Client: What sequences are we working with?

Consultant: The target, a bacterial phosphopantetheine-binding protein, is: PSGKVDRRALPAPEGDAYGAREYEAPVGKVEQPLAEIWAELLGVERVGRGDDFFALGGHSLLAVQMISRVRQAMDVELALAAVFEAPVLSALADRILDLRLARFDPATLARLAQRFREPGAETAPALEGAG

The starting nanobody is: QVQLQESGGGLVQAGGSLRLSCAKSGRTSFIAVMGWFRQAPGKEREFVAAILLANGVPNYADSVKGRFTILRDKGMNTAYLQMNSLEPEDTAVYYCAAEEFLFGGGTGIRFWGQGTQVTVSS

Computed backbone of the complex, before any changes:
């Protein structure tokens, strides 16, 4: 785990056998753009969902830049402390999702709660990219 | 794909208490609400309680207010339903449900657990 052997066996460009198994592509509407932001800021070719921001060369200044990019791309105010607390891509993406949910005004939250009370199982399809 | 697993059901005497758990697993971006419904034999499924995952605000059916409490853990992976002062009329299969939130503030898919039996004997 924390030794130098792990870097050669885990995250590095180890051909298809280990490299592919350790690289897990970002999934979903938060991890994918977050990985793109990290790749640009950190100067790496790609970022997997299990990669650690600081292990890839991140530091506080880059974290501040990443927070600014996240605000622009995803309309979320990410605290610097969150980056240190959850530095793995997938974990930080979960924090970003939680912050998006916390932004809803009380009327929107009340409407979601009221709709939930209805016992019907039918749900609307996801509205993707319709902005 | 979200999966919900209920636990904590069982048999209890009137006046007693039970605590149901609903553990969310799998990955989904946007679960906004979790809660419970129940269905007694020969009756329609009815709402029991819900909690907004973002702010922890609960909602209850009138029939359970003051007796049941819904809670979430801080990781938002588990919701709990503390059921106190149970009455025979509370006997039902209790189903956990979770509802996805979509971009634009709409609602998405609702996921259901398999249900856990709660039986309150007199």
């Amino acid at each position: 785990p924390s030794g130098k052997v792990d870097r050669r066996a885990l995250p590095a460009p180890e051909g298809d056998a280990y490299g592919a198994r350790e690289y897990e592509a970002p999934v979903g509407k938060v991890e994918q753009p977050l990985a793109e932001i990290w790749a640009e800021l950190l100067g790496v070719e790609r970022v997997g969902r299990g990669d650690d921001f600081f292990a890839l060369g991140g530091h506080s200044l880059l974290a501040v830049q990443m927070i600014s990019r996240v605000r622009q791309a995803m309309d979320v105010e990410l605290a610097l402390a969150a980056v240190f607390e959850a530095p793995v891509l997938s974990a930080l993406a979960d924090r970003i999702l939680d912050l998006r949910l916390a932004r809803f005004d009380p009327a929107t939250l009340a409407r979601l709660a009221q709709r939930f009370r209805e016992p019907g199982a039918e749900t609307a399809p996801a509205l993707e990219g319709a902005g | 794909q979200v999966q919900l697993q209920e636990s904590g059901g069982g048999l209890v005497q009137a006046g007693g208490s039970l605590r149901l758990s609903c553990a969310k697993s799998g990955r989904t971006s946007f679960i906004a609400v979790m809660g419970w419904f129940r269905q007694a034999p020969g009756k329609e499924r009815e709402f029991v309680a819900a909690i907004l995952l973002a702010n922890g605000v609960p909602n209850y059916a009138d029939s359970v207010k003051g007796r049941f409490t819904i809670l979430r853990d801080k990781g938002m992976n588990t919701a709990y339903l503390q059921m106190n002062s149970l009455e025979p009329e509370d006997t039902a299969v209790y189903y956990c449900a979770a509802e996805e939130f979509l971009f634009g503030g709409g609602t998405g898919i609702r996921f259901w657990g398999q249900g856990t039996q709660v039986t309150v004997s007199s």

Client: Where do they meet?

Consultant: Along a largely helical stretch of the target, with hydrophobic Leu97, Leu101, Leu112 and Phe116 among charged side chains. Every structure and outcome here is computed, not measured. Numbering runs sequentially along each chain. Substituted residues are always the binder's, and the residues they touch are the target's.

Client: The first step is Phe30→Gly, Gly106→Asp and Thr107→Ser. Phe30 in CDR1 rests on Val30 and Leu97; in CDR3, Gly106 has no steady partner and Thr107 leans on Arg115.

Consultant: The trio is expected to enhance affinity greatly and becomes the running best. The new residues barely reach the target, but the pose shifts: binder Ser29, Ala54 and Asn59 gain contacts with Asp94, Leu109 and Arg117, while binder Glu99 loses its salt bridge to Arg115. Reseating may explain the gain; no single substitution can be credited.

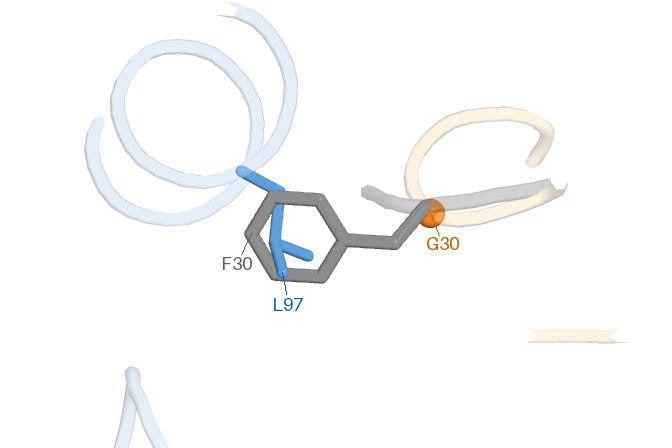
Phe30→Gly near target Leu97, overlaid on the new pose, with the old side chain gray, the new orange and the target blue. In every panel, a dashed line is a polar contact in that particular model; the text follows the consensus of the predictions, so the two can differ.

Client: What about Ser29→Asn, Glu99→Arg and Gly105→Ser? Ser29 touches Asp94, Glu99 lies against Phe116, and Gly105 skims Arg111 and its neighbours.

Consultant: These are expected to hurt badly, leaving no reliable pose. Arg99 might be repelled by target Arg115, though the cause isn't isolated.

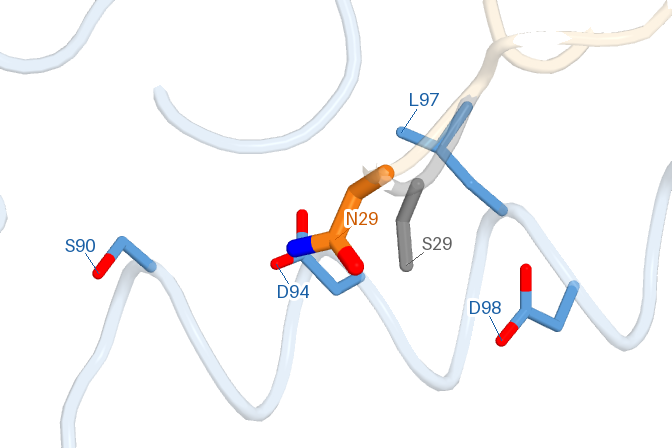
Ser29→Asn on the earlier pose, near target Asp94 and Asp98.

Client: And Leu102→Asp, where CDR3 just grazes Phe104?

Consultant: Expect a much weaker binder. Asp102 forms a salt bridge with Lys29, but binder Val33 and Ala54 lose Leu112 and Leu101. An exposed charge pair probably cannot repay lost hydrophobic packing.

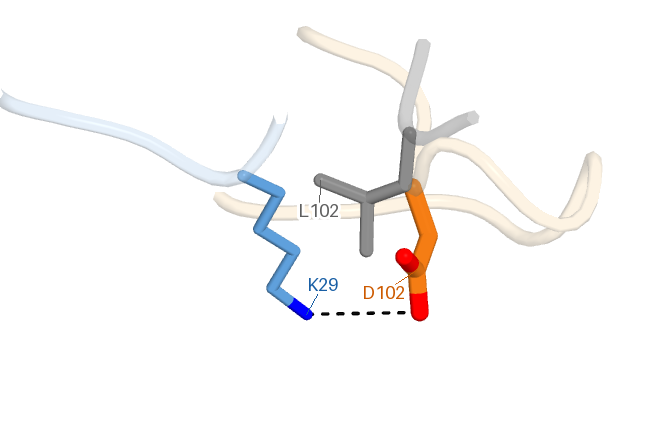
Leu102→Asp with target Lys29.

Client: In CDR2, Leu52 sits against Leu109 and Ala113. How does Leu52→Tyr fare?

Consultant: It is expected to reduce affinity sharply. No dependable pose emerges; perhaps the larger ring doesn't fit this arrangement.

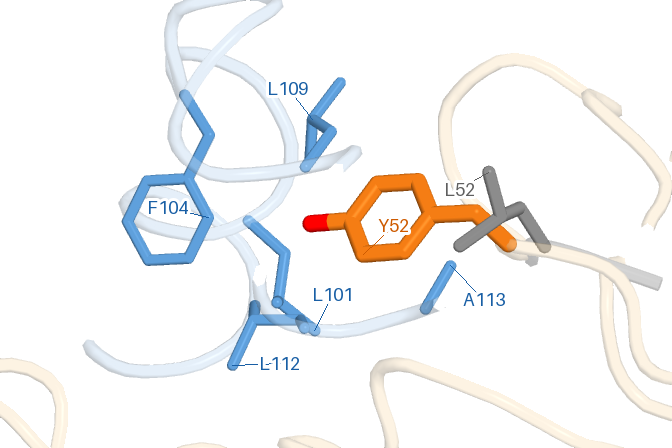
Leu52→Tyr near target Leu109 and Ala113.

Client: Suppose Leu52→Tyr comes with Ala54→Phe and Val57→Ile? Ala54 touches Leu101 and Leu109; Val57 has no steady contact.

Consultant: Together they are expected to help, and all three enter the running best. The pose shifts, Tyr52 hydrogen-bonds to Leu101's backbone, and Phe54 covers Asp98, Leu101 and Ala102. Ile57 stays out of contact. Tyrosine apparently needs a companion, plausibly Phe54, whose broad ring suits the exposed helix.

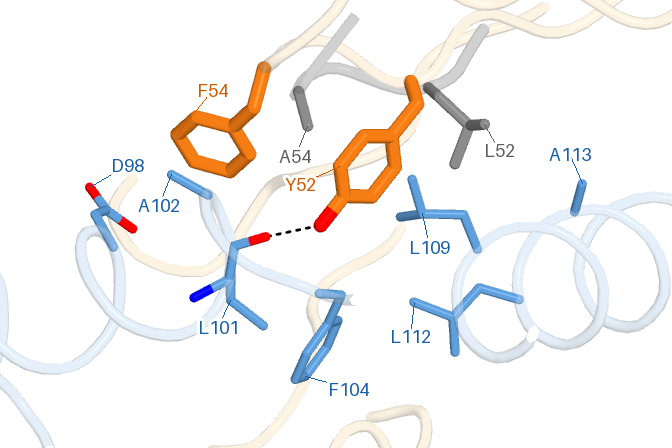
Leu52→Tyr and Ala54→Phe around target Asp98, Leu101 and Leu109.

Client: CDR3's Phe103 nestles among Val30, Met74, Val76, Leu97 and Arg100. What does Phe103→Ile do?

Consultant: That is expected to hurt. Isoleucine loses Met74 and Val76, suggesting it cannot reach as far into this hydrophobic pocket.

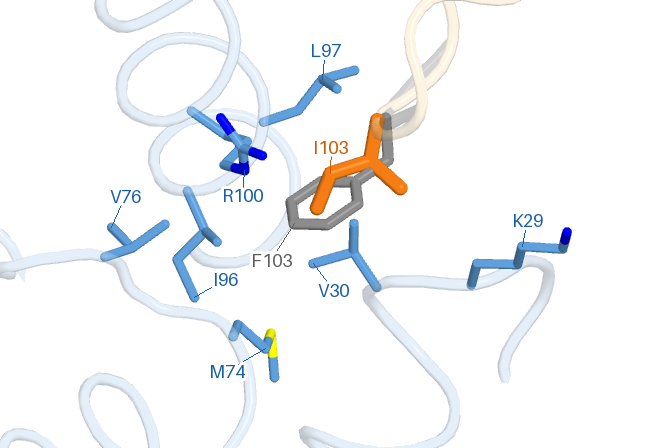
Phe103→Ile among target Val30, Met74, Val76 and Leu97.

Client: Take Phe54→Met, Leu102→Asn and Arg110→Lys. Phe54 covers Leu101, Leu102 brushes it, and CDR3's Arg110 hydrogen-bonds to the backbone of Phe116 and Glu118.

Consultant: A far weaker binder is expected, with no convincing pose. Lysine lacks arginine's spread of hydrogen-bond donors, but the lost ring could matter too.

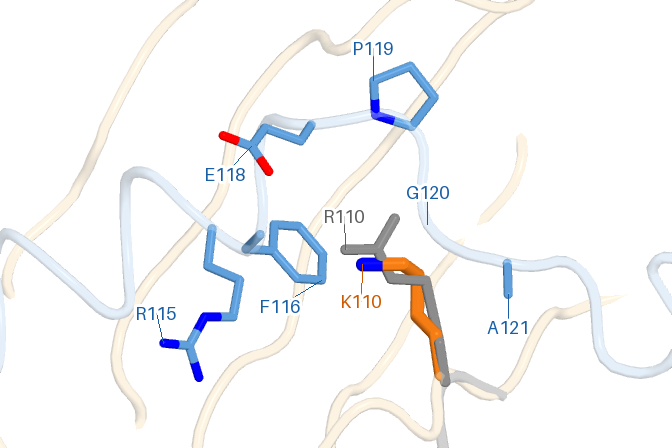
Arg110→Lys on the earlier pose, near target Phe116 and Glu118.

Client: How about Tyr52→Phe, Glu99→Asp and Ser107→Thr? Tyr52 bonds to Leu101, Glu99 touches Phe116, and Ser107 grazes Arg115.

Consultant: Affinity is expected to fall steeply. Asp99 keeps Phe116 and Thr107 bonds to Arg115, but binder Gly105 loses its bond there. Phe52 packs against Leu109 and Ala113 yet lacks the hydroxyl for Leu101's backbone, a possible cause.

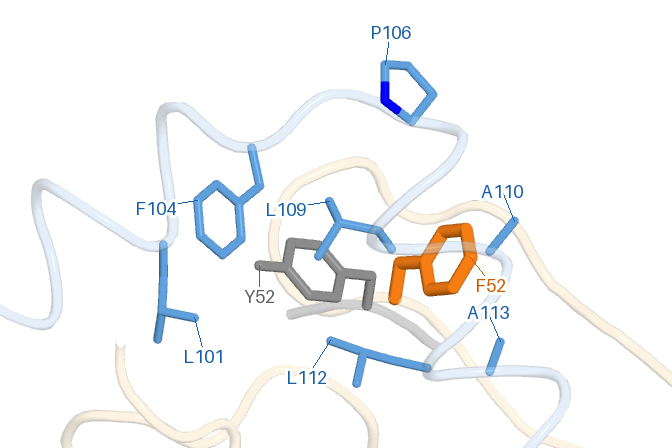
Tyr52→Phe near target Leu101, Leu109 and Ala113.

Client: And Asn55→Gln, Asp106→Asn and Ser107→Gly? Asn55 in CDR2 barely meets Leu109; the others skim Arg115.

Consultant: The set is expected to hurt considerably. Gln55 bonds to the backbone of Leu101 and Ala102, while binder Tyr52 switches from Leu101 to Ala113 and binder Phe103 loses Leu97. The new bonds may displace more useful contacts.

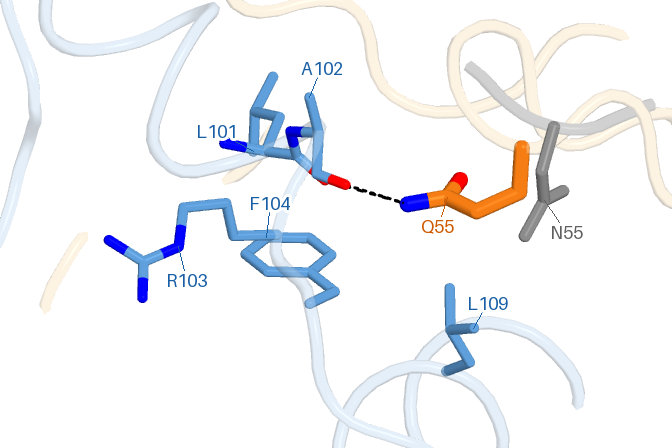
Asn55→Gln near target Leu101, Ala102 and Leu109.

Client: What of Arg27→Asp, Met34→Phe and Ser107→Asp? Arg27 in CDR1 sits near like-charged Arg49, Met34 grazes Phe116, and Ser107 grazes Arg115.

Consultant: They are expected to reduce affinity greatly, and the pose becomes uncertain. The charges look complementary, but position 34 usually faces a nanobody's core, which phenylalanine might crowd.

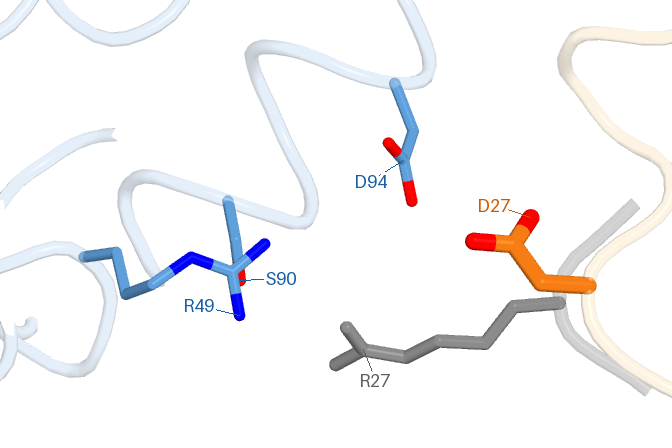
Arg27→Asp on the earlier pose, near target Arg49.

Client: Consider Asn59→Tyr, Phe101→Gln and Arg110→Lys. Asn59 bonds to Arg117, CDR3's Phe101 contacts Leu101 and Leu112, and Arg110 holds the target's backbone.

Consultant: This is expected to be a much weaker binder, without a trustworthy pose. Polar glutamine may suit those leucines poorly, and both hydrogen-bonding residues change too.

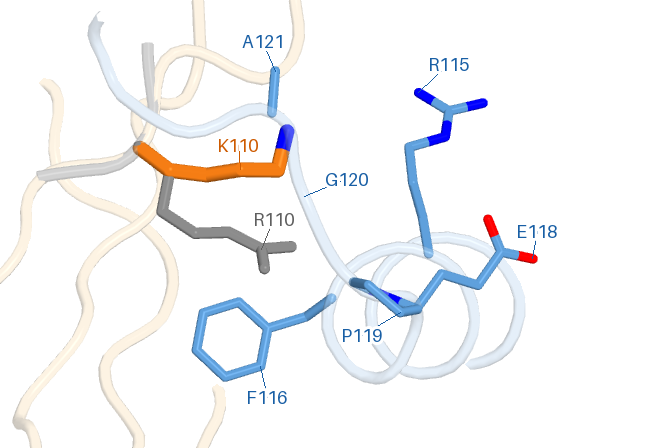
Arg110→Lys on the earlier pose, beside target Phe116 and Glu118.

Client: What happens with Tyr52→Phe, Phe101→Val and Gly105→Ser? Tyr52 bonds to Leu101, Phe101 touches Leu101 and Leu112, and Gly105's backbone bonds to Arg115.

Consultant: They are expected to hurt severely. Val101 adds Phe104, but the bonds from 52 and 105 vanish, and binder Phe103 loses Met74 and Val76. Several anchors seem to loosen together.

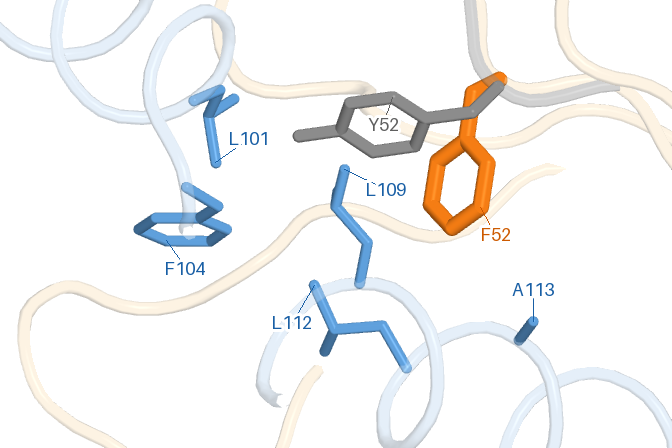
Tyr52→Phe among target Leu101, Leu109 and Leu112.

Client: Asp106 only brushes Arg115. How about Asp106→Ile?

Consultant: A weaker binder is expected. Isoleucine brushes it likewise, so the contacts don't explain this; losing negative charge near target arginines might.

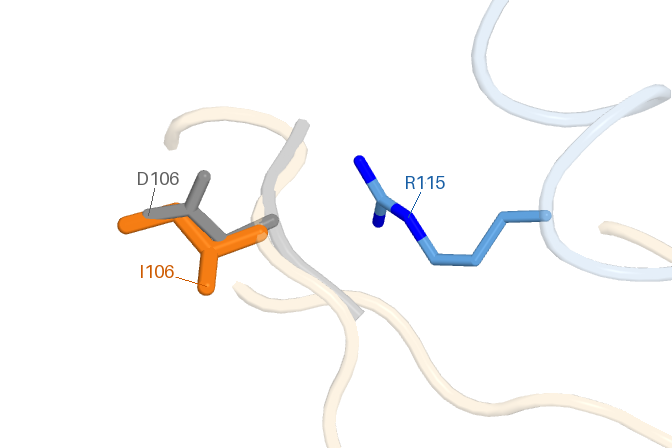
Asp106→Ile beside target Arg115.

Client: And Val33→Leu, Phe101→Tyr and Leu102→Asn? CDR1's Val33 rests on Phe116, Phe101 on Leu101 and Leu112, and Leu102 skims Leu97 and Leu101.

Consultant: The combination is expected to reduce affinity markedly. Leu33 gains Leu112, Tyr101 trades it for Phe104, and Asn102 moves to Lys29. Two enlarged side chains may compete for space.

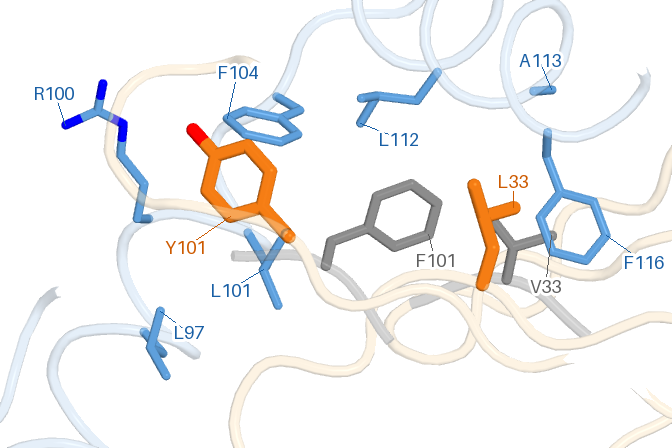
Phe101→Tyr and Val33→Leu around target Phe104, Leu112 and Phe116.

Client: What about Phe103→Val, in the pocket by Met74 and Val76?

Consultant: That is expected to hurt heavily, and no pose is well supported. Valine is smaller than isoleucine and probably leaves more space unfilled.

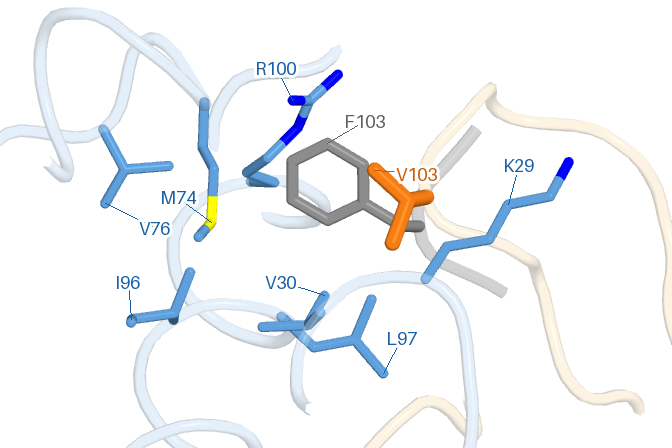
Phe103→Val near target Met74, Val76 and Leu97.

Client: Ser29 hydrogen-bonds to Asp94. What does Ser29→Arg do?

Consultant: It is expected to give a far weaker binder, with no settled pose. Despite its opposite charge, arginine may be too long for the spot serine fills.

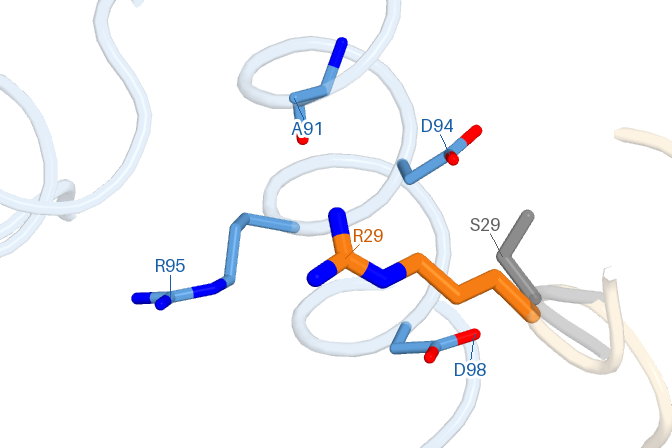
Ser29→Arg on the earlier pose, near target Asp94 and Arg95.

Client: And Phe101→Val alone, where the ring touches Leu101 and Leu112?

Consultant: This is expected to enhance affinity greatly and becomes the running best. Valine keeps both leucines and adds Phe104. Binder Phe103 and Gly105 gain backbone bonds to Arg100 and Arg111, while binder Gly30 and Gly105 lose theirs to Asp98 and Arg115. A compact hydrophobe probably lets CDR3 settle closer. The earlier loss with Val101 thus points to its companions, Phe52 or Ser105.

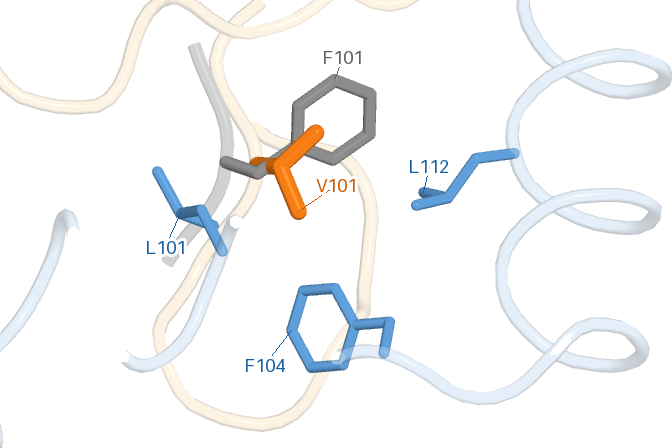
Phe101→Val among target Leu101, Phe104 and Leu112.

Client: What about Phe103→Leu? Phe103 still fills its pocket, with its backbone bonded to Arg100.

Consultant: Leucine is expected to reduce affinity. It keeps that bond, Val30 and Met74, but loses Val76 and Leu97, again suggesting that the pocket needs the full ring.

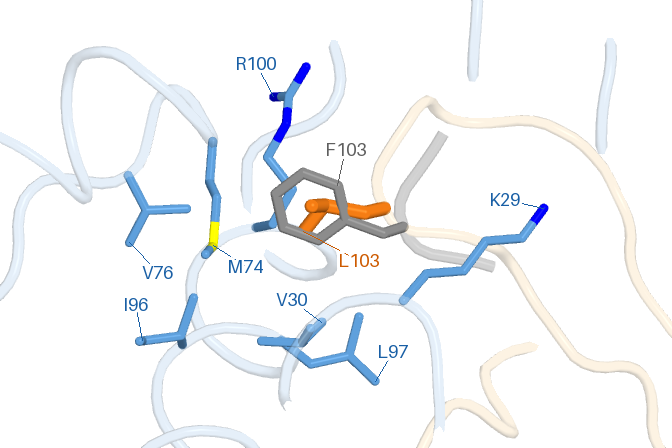
Phe103→Leu among target Val30, Met74, Val76 and Leu97.

Client: Which design comes out best overall?

Consultant: The one carrying Phe30→Gly, Leu52→Tyr, Ala54→Phe, Val57→Ile, Phe101→Val, Gly106→Asp and Thr107→Ser. It is expected to be a much stronger binder than the start, and its predicted interface is confident.

Its sequence is: QVQLQESGGGLVQAGGSLRLSCAKSGRTSGIAVMGWFRQAPGKEREFVAAIYLFNGIPNYADSVKGRFTILRDKGMNTAYLQMNSLEPEDTAVYYCAAEEVLFGGDSGIRFWGQGTQVTVSS

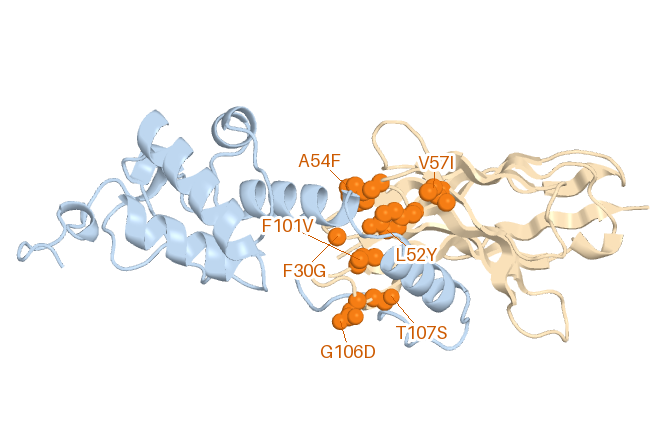
The final complex, target pale blue and binder pale orange, with side chains that differ from the start as orange spheres.

Client: So what does this target want from a binder?

Consultant: The predictions favor hydrophobic side chains sized to each spot: phenylalanine at binder 103 for the Met74 and Val76 pocket, compact valine at 101 among Leu101, Phe104 and Leu112, and Tyr52 with Phe54 around Leu101. Target Phe116 stays surrounded by binder Val33, Ala50, Ala97 and framework Phe37 and Phe47.

Around that core, they favor small Ser29 for Asp94, Asp106 for a salt bridge with Arg111, and keeping Gly105 and Arg110 with their backbone-mediated bonds, though those two change only alongside other substitutions. They disfavor shrinking 103, placing arginine at 29 or introducing Tyr52 alone, and warn against gaining a peripheral charge pair at the cost of hydrophobic packing.